Student: What is the target, and where does the binder sit on it?

Tutor: It is the UPF0235 protein DMG25_06160 from Acidobacteriota. The site lies mostly on strands, with a small contribution from loops. All structures and outcomes here are predictions from a structural model, plausible but never measured.

Student: The target sequence is: MARLPETSFHIDGNSVSFWVQVKPRSSRQGLELASPGELYLRIHAAPTEGQANEACVQFLARHLRLPQNSVSILAGSRSRRKLIRVTGRSARETVERLQTLVALGTEKESPESKAGRKRSRERGRLTTDN

The starting design, a 73-residue minibinder, is: MSKRERYLKAILRIAQRAMEKGEEEGSEELYGFAAFLFSMYEAYKNGKDLSSLPEDLRKLREKYPEAAKLFAQ

Predicted structure:
Amino acid sequence: MARLPETSFHIDGNSVSFWVQVKPRSSRQGLELASPGELYLRIHAAPTEGQANEACVQFLARHLRLPQNSVSILAGSRSRRKLIRVTGRSARETVERLQTLVALGTEKESPESKAGRKRSRERGRLTTDN
Amino acid sequence: MSKRERYLKAILRIAQRAMEKGEEEGSEELYGFAAFLFSMYEAYKNGKDLSSLPEDLRKLREKYPEAAKLFAQ
């Protein structure tokens, strides 16, 4: 259900560009919609420019199933807010995959989703931390 | 410096200034304006015909009118 507004993507041919706020030193990696139009990219890596940039590219390329050279940082390489460009076979497909990652990363923060899943099978404690 | 190089330099400078101002003000319009310009920069750097520039600038002004006023000329 969680989705970035379509206006958050800049499309040029097969390339899709969008802003993320990078959250380094996170216990989980993923895309998370923090508020309408505000997208976090959580990474394990330390906050140094080289490590953060490399982790962003590696995470996105891996989860979009694209080569690393299909993902680049157009701006903000020295900043936590970065402009990412992804070039795939189709901008529409890339946007759909990104929105799936956003929904997954945002849904994991929902206590209702975890509580509902555990109610019928599990009598153990429920943990939300990854 | 060639005409292409002059346009690329100007596009990049304005994109960087808009990004910095967008971060200072928390402005989604300025971020969008900057993203559009960075994408233009990449396309023209990679050989897009400069004949497209007037149309690209028109689209930019239409989509981000307040940001375009700040960075006019």

How do they meet?

Tutor: Mainly through binder helix 2. Its Y31 lies against target W19 and R81, hydrogen-bonding to both, with the W19 bond involving backbone. Binder A35 touches target W19 and L83, binder F38 covers target L74, A75 and L83, and binder F36 and S39 meet target H10. Binder E42 rests on target L74 and forms a salt bridge with target R85. From helix 1, binder M19 also reaches W19.

Student: Would the binder substitutions Y31→L + G32→N + A35→I + E42→N be expected to raise or lower binding relative to the start?

Tutor: Lower it greatly, most likely. No reliable pose emerges, so the start remains the current lead. Three of these helix 2 positions touch the target in the lead, and no single substitution can be blamed.

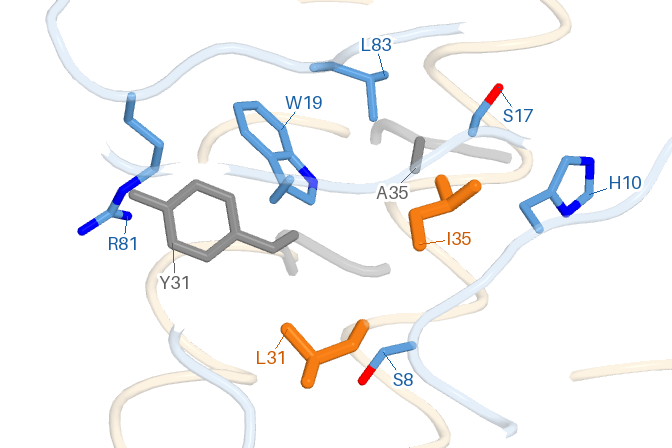
Binder A35→I and Y31→L near target W19, R81 and L83, with old side chains gray, new ones orange and target residues blue. Here and below, any dashes link polar atoms that lie close in one sampled model; the text follows the consensus of the predictions, so the two can differ.

Student: Following A43→D, how does the binder compare with the current lead?

Tutor: It is predicted to bind better and becomes the lead. On helix 2, alanine only grazes target D12, whereas aspartate forms a salt bridge with target R85. Binder E42 gives up its own bridge but stays against R85. The new pairing apparently outweighs having a like charge near D12.

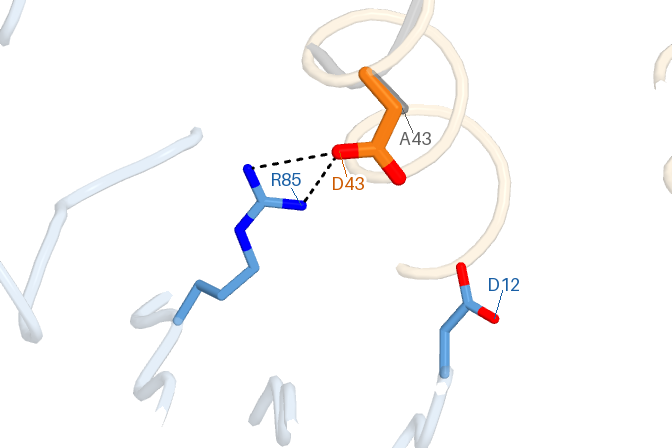
Binder A43→D beside target D12 and R85, with the old binder laid onto the new pose.

Student: Which binds more tightly, Y31→F + D43→R or the current lead?

Tutor: The lead, by prediction. Phenylalanine keeps the packing but lacks the hydroxyl that bonds to target R81. Arginine pairs with target D12 instead of R85. Binder A35 gains contact with target H10, but binder F36, S39 and E42 lose contacts with target H10, S17 and R85, respectively. Either substitution could be responsible.

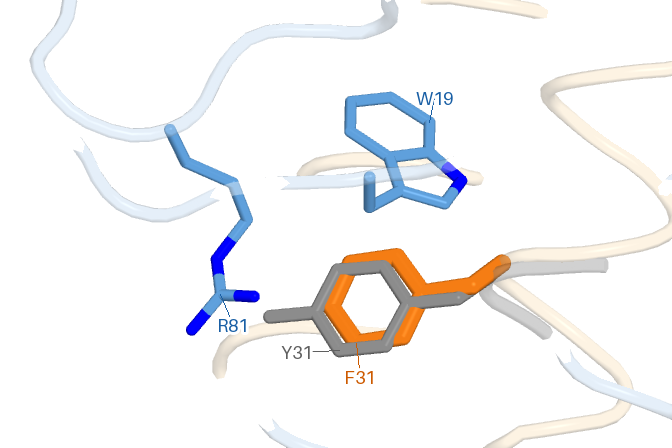
Binder Y31→F beside target W19 and R81.

Student: Where does E28→Q + Y31→M land relative to the current lead?

Tutor: Above it in predicted binding, so both are kept. Position 28, on helix 2, still only skims the target around G37. Methionine retains the packing and backbone bond with target W19 but leaves R81, which now forms a salt bridge with binder E23 on helix 1. Removing the ring may make room for that pairing, though neither substitution is isolated.

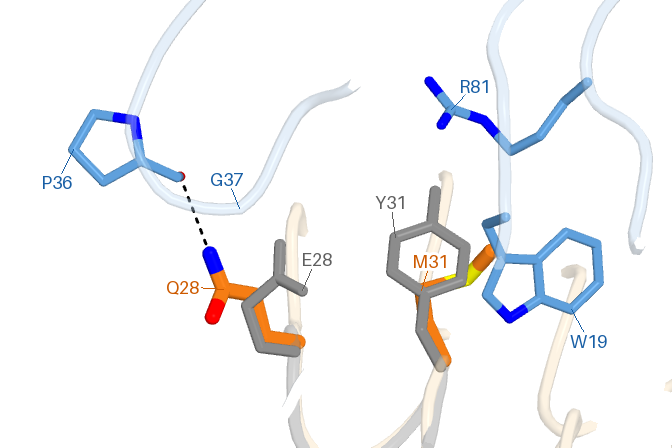
Binder Y31→M and E28→Q with target W19, P36, G37 and R81.

Student: How does M19→Q change affinity?

Tutor: It probably leaves it unchanged, and the lead stands. Both side chains lie against target W19, suggesting that a polar chain of similar length serves equally well.

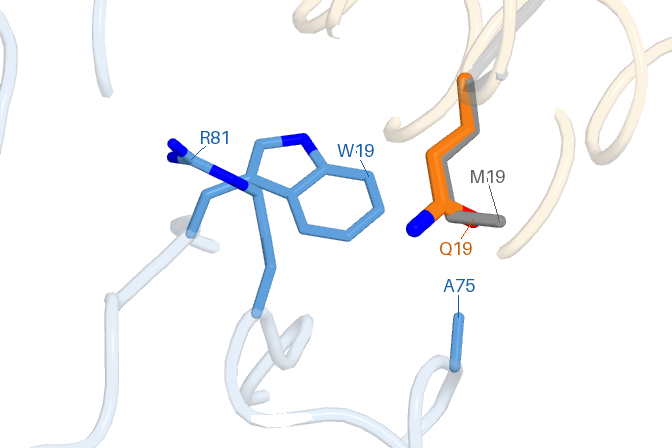
Binder M19→Q near target W19, A75 and R81.

Student: Would E42→Q be expected to raise or lower binding?

Tutor: Lower it, most likely. Glutamine keeps the contact with target L74 but loses R85. Since the two side chains are similar in shape, the negative charge probably matters beside that arginine.

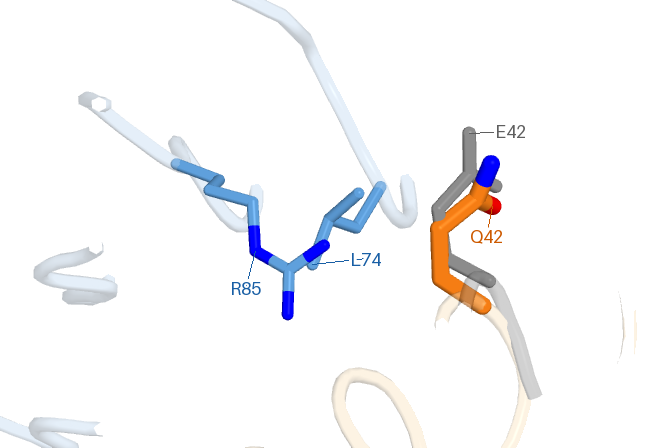
Binder E42→Q beside target L74 and R85.

Student: After M19→L + E23→D + Q28→E + K48→N, how does the design compare?

Tutor: It is predicted to bind far worse, with no dependable placement. The shorter D23 might fall short of target R81, but the contact with target W19 at position 19 is altered too. Binder Q28 and the loop residue K48 make only marginal contacts in the lead.

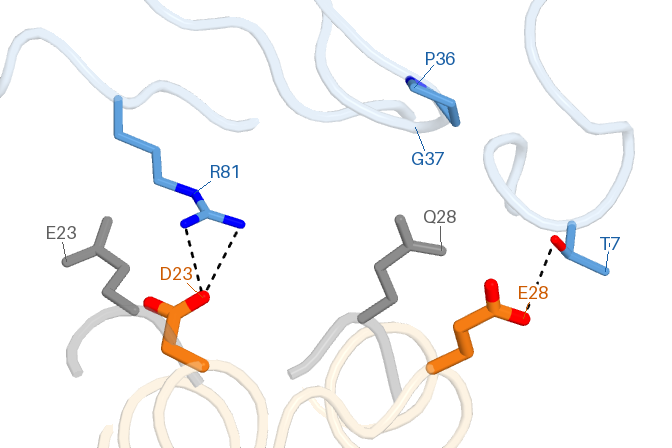
Binder Q28→E and E23→D near target P36, G37 and R81.

Student: Which binds more tightly, L60→I or the current lead?

Tutor: Neither; they look equivalent in the model, so leucine stays. This helix 3 position has no persistent target contact with either side chain.

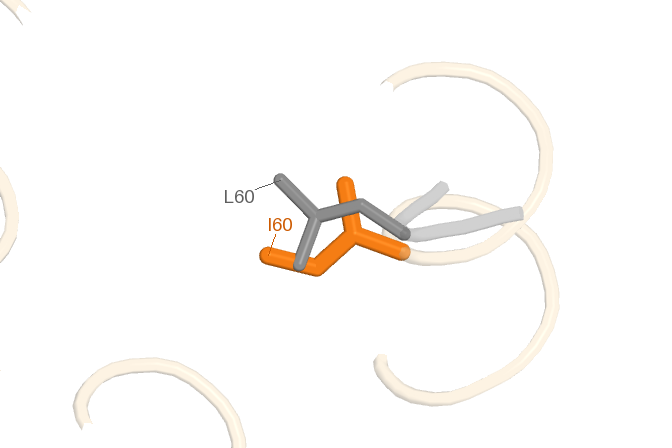
Binder L60→I, with no target residue close enough to draw.

Student: Where does A34→D land?

Tutor: Far below the lead in predicted binding, without a credible pose. This helix 2 alanine just brushes target W19. A larger, charged group probably fits poorly beside that ring, where it could be partly cut off from water.

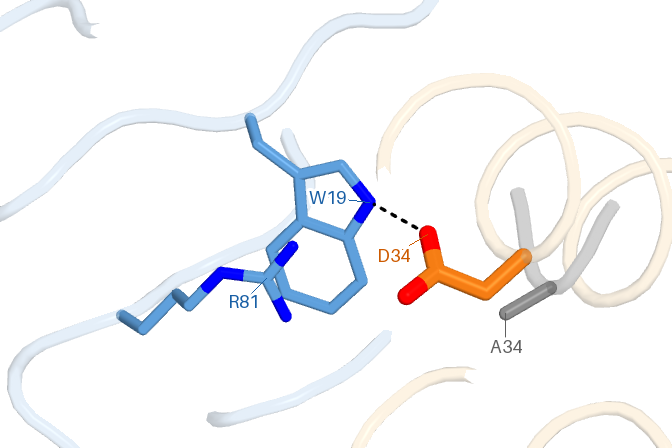
Binder A34→D near target W19 and R81.

Student: How does F36→Y + E42→K change affinity?

Tutor: It probably lowers it sharply. Position 36 loses target H10, while lysine keeps target L74 but loses R85. Repulsion from that arginine would fit the E42→Q result, although the tyrosine may share the blame.

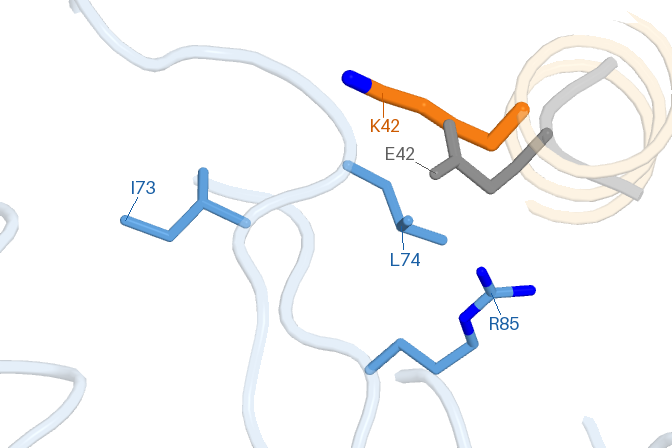
Binder E42→K near target I73, L74 and R85.

Student: Would M19→Q + S39→T + Y41→H + E42→D be expected to raise or lower binding?

Tutor: Raise it, most likely, and all four enter the lead. Threonine keeps serine's hydrogen bond to target S17 and, with its extra methyl group, also touches H10. Aspartate stays against target L74 and forms a salt bridge with R85, so binder D42 and D43 now both pair with that arginine. Binder Q19 still meets target W19, and position 41 on helix 2 remains out of contact. The added contacts plausibly explain the gain, but their contributions cannot be separated.

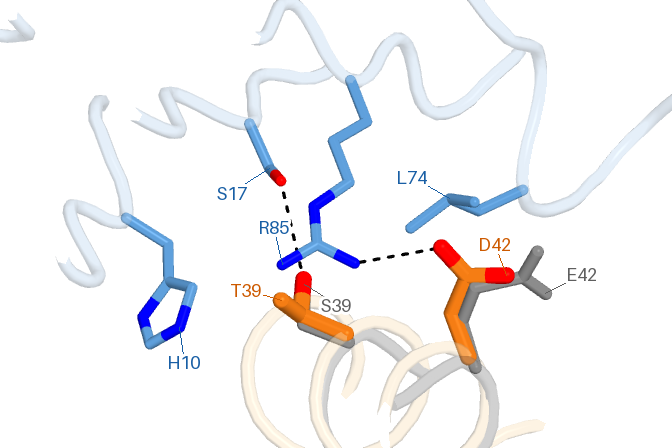
Binder S39→T and E42→D with target H10, S17, L74 and R85.

Student: Following M31→F + D42→E + D43→A + A67→S, how does the binder compare?

Tutor: It is expected to bind worse. Phenylalanine adds contact with target R81 and glutamate keeps a bridge to R85, but alanine removes the second bridge. Binder T39 loses target H10 and S17, and binder F36 loses H10 as A35 gains it. Position 67 on helix 4 stays uninvolved. The losses seem to outweigh the added packing.

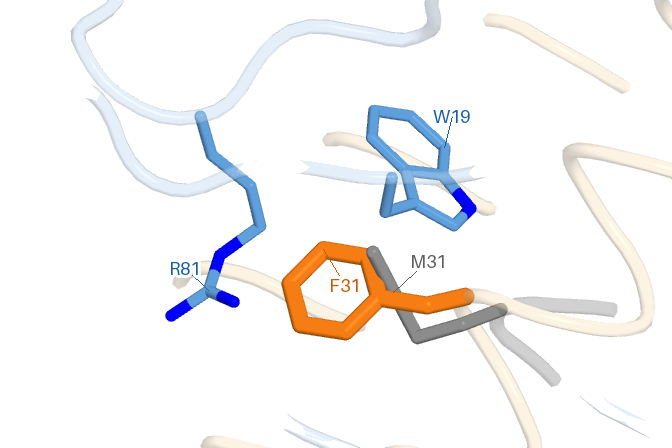
Binder M31→F beside target W19 and R81.

Student: Between Q28→K and the current lead, which binds more tightly?

Tutor: The lead, by a wide predicted margin. Glutamine hardly reaches target G37, whereas lysine lies against P36 and G37. That extra contact does not explain the drop, though the positive charge may be unwelcome here.

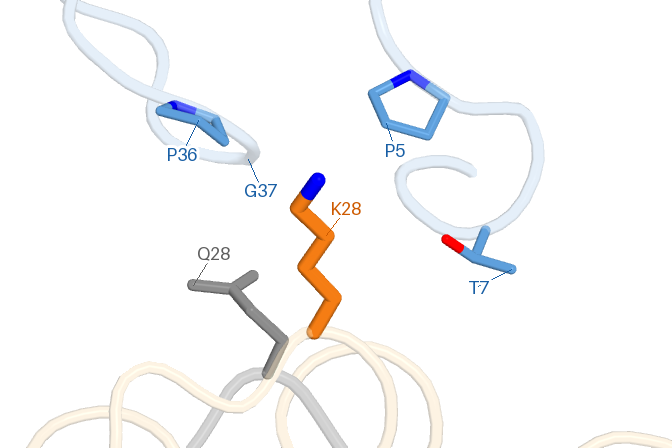
Binder Q28→K near target P5, T7, P36 and G37.

Student: Where does M31→Q + A34→P + F38→M + Y64→L land?

Tutor: Far below the lead, the model suggests, and its position on the target is uncertain. Proline could disrupt helix 2, and F38→M removes a ring covering target W19, A75 and L83. Position 31 also turns polar beside W19, while the binder's loop residue Y64 has no lasting contact to lose. The causes remain entangled.

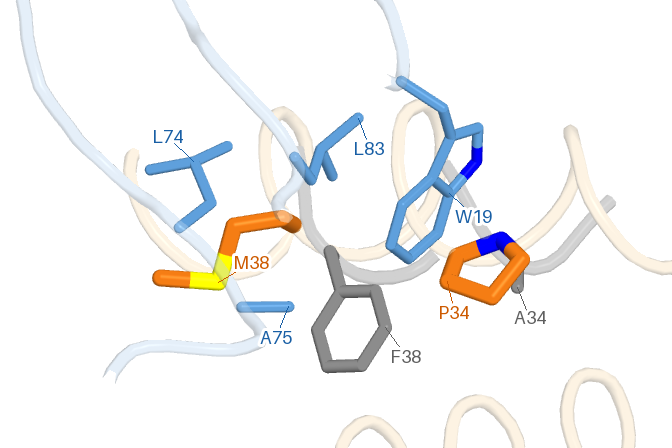
Binder F38→M and A34→P near target W19, A75 and L83, with the variant laid onto the earlier design's pose.

Student: How does F36→M + T39→E + D43→Q + K63→R change affinity?

Tutor: It probably lowers it. Positions 36 and 39 lose target H10, and the bond to S17 goes. Binder E39 reaches target L74 and bridges to R85, but sits near the like-charged D12. Binder Q43 trades the R85 bridge for a hydrogen bond to D12, and position 63 on helix 3 loses its faint contacts. Relocating the acid apparently does not compensate.

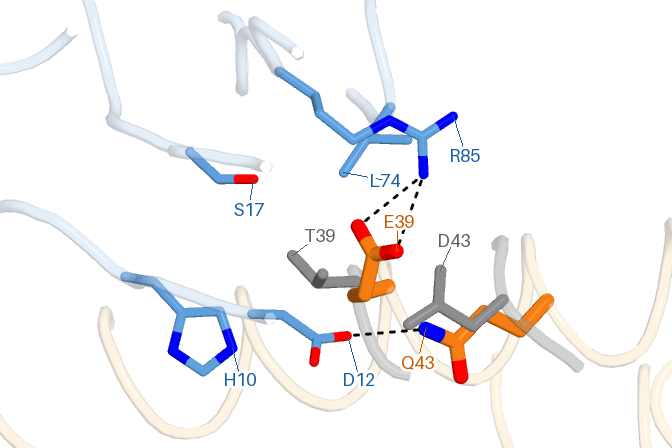
Binder T39→E and D43→Q with target H10, D12, S17, L74 and R85.

Student: Would E23→D + M31→Q + F36→L + F38→Y be expected to raise or lower binding?

Tutor: Lower it greatly, most likely, with no trustworthy pose. All four positions touch the target in the lead. Shortening the partner of target R81 or adding polar groups near W19 could each hurt, as could removing the ring beside H10.

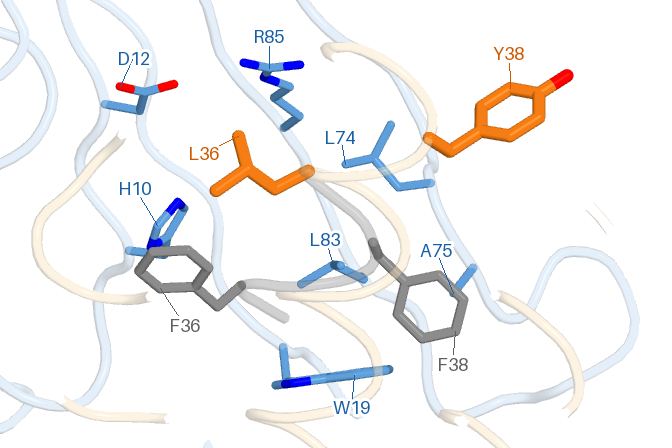
Binder F38→Y and F36→L near target H10, W19, A75 and L83, with the variant laid onto the earlier design's pose.

Student: Following Q28→N, how does the binder compare?

Tutor: It is predicted to bind comparably, so glutamine stays. The shorter amide loses the slight contact with target G37, which seems dispensable.

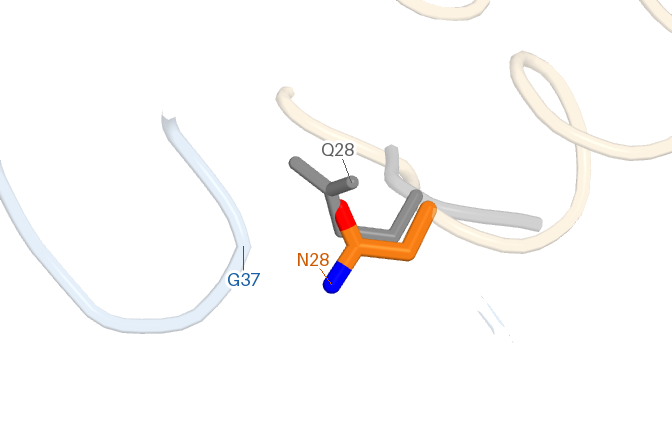
Binder Q28→N near target G37.

Student: Which binds more tightly, D42→P + K63→A or the current lead?

Tutor: The lead is predicted to, by far, and the variant has no convincing pose. Proline removes a partner of target R85 and may distort helix 2. Binder K63 only grazes target F9 and H10, making proline the likelier cause, though that is unproven.

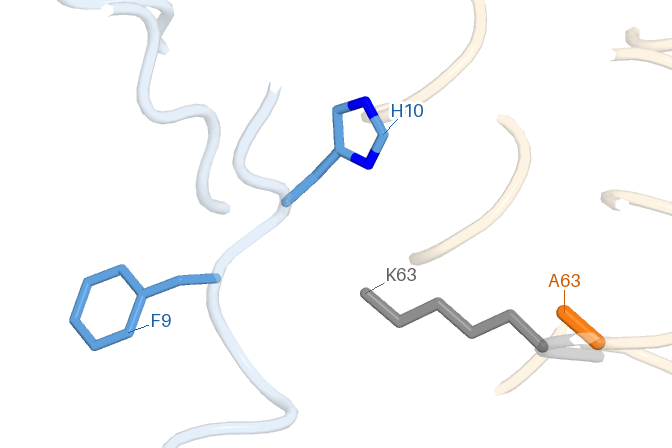
Binder K63→A near target F9 and H10, with the variant laid onto the earlier design's pose.

Student: Where does E23→S + A35→D land?

Tutor: Far below the lead in expected binding, again without a reliable placement. Serine cannot keep the salt bridge to target R81, and aspartate puts a charge where alanine nestles against W19 and L83. Either could be costly.

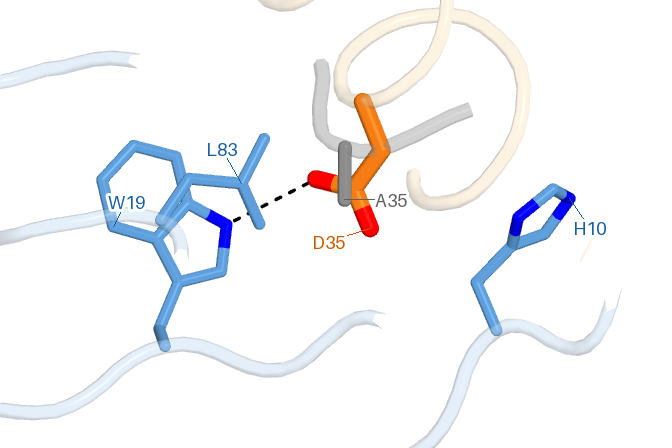
Binder A35→D near target H10, W19 and L83.

Student: Which design is best overall?

Tutor: The one carrying M19→Q + E28→Q + Y31→M + S39→T + Y41→H + E42→D + A43→D. It is predicted to bind far better than the start, with a confidently modelled interface.

Its sequence is: MSKRERYLKAILRIAQRAQEKGEEEGSQELMGFAAFLFTMHDDYKNGKDLSSLPEDLRKLREKYPEAAKLFAQ

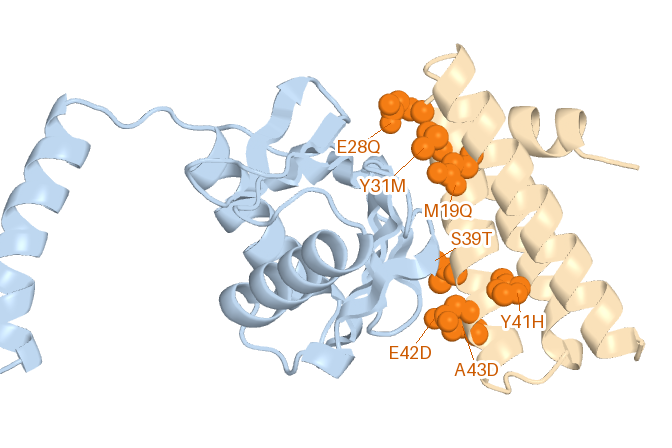
The whole final complex, with the target pale blue, the binder pale orange and side chains that differ from the start as orange spheres.

Student: So what does this target want from a binder?

Tutor: The predictions favor a helix that lays nonpolar side chains over target W19, A75 and L83: methionine at binder position 31, small alanines at 34 and 35, and phenylalanine at 38. Beside these, binder F36 and T39 meet target H10, with the threonine also bonding to S17. Acids suit the target's arginines, with binder E23 facing R81 and binder D42 and D43 facing R85. Binder position 19 accepts methionine or glutamine, and 28 accepts either neutral amide.

Single substitutions argue against aspartate at 34, lysine at 28 and neutralizing the acid at 42. Less directly, the combined designs caution against proline in helix 2, a charge at 35, and giving up the contacts with target H10 and S17.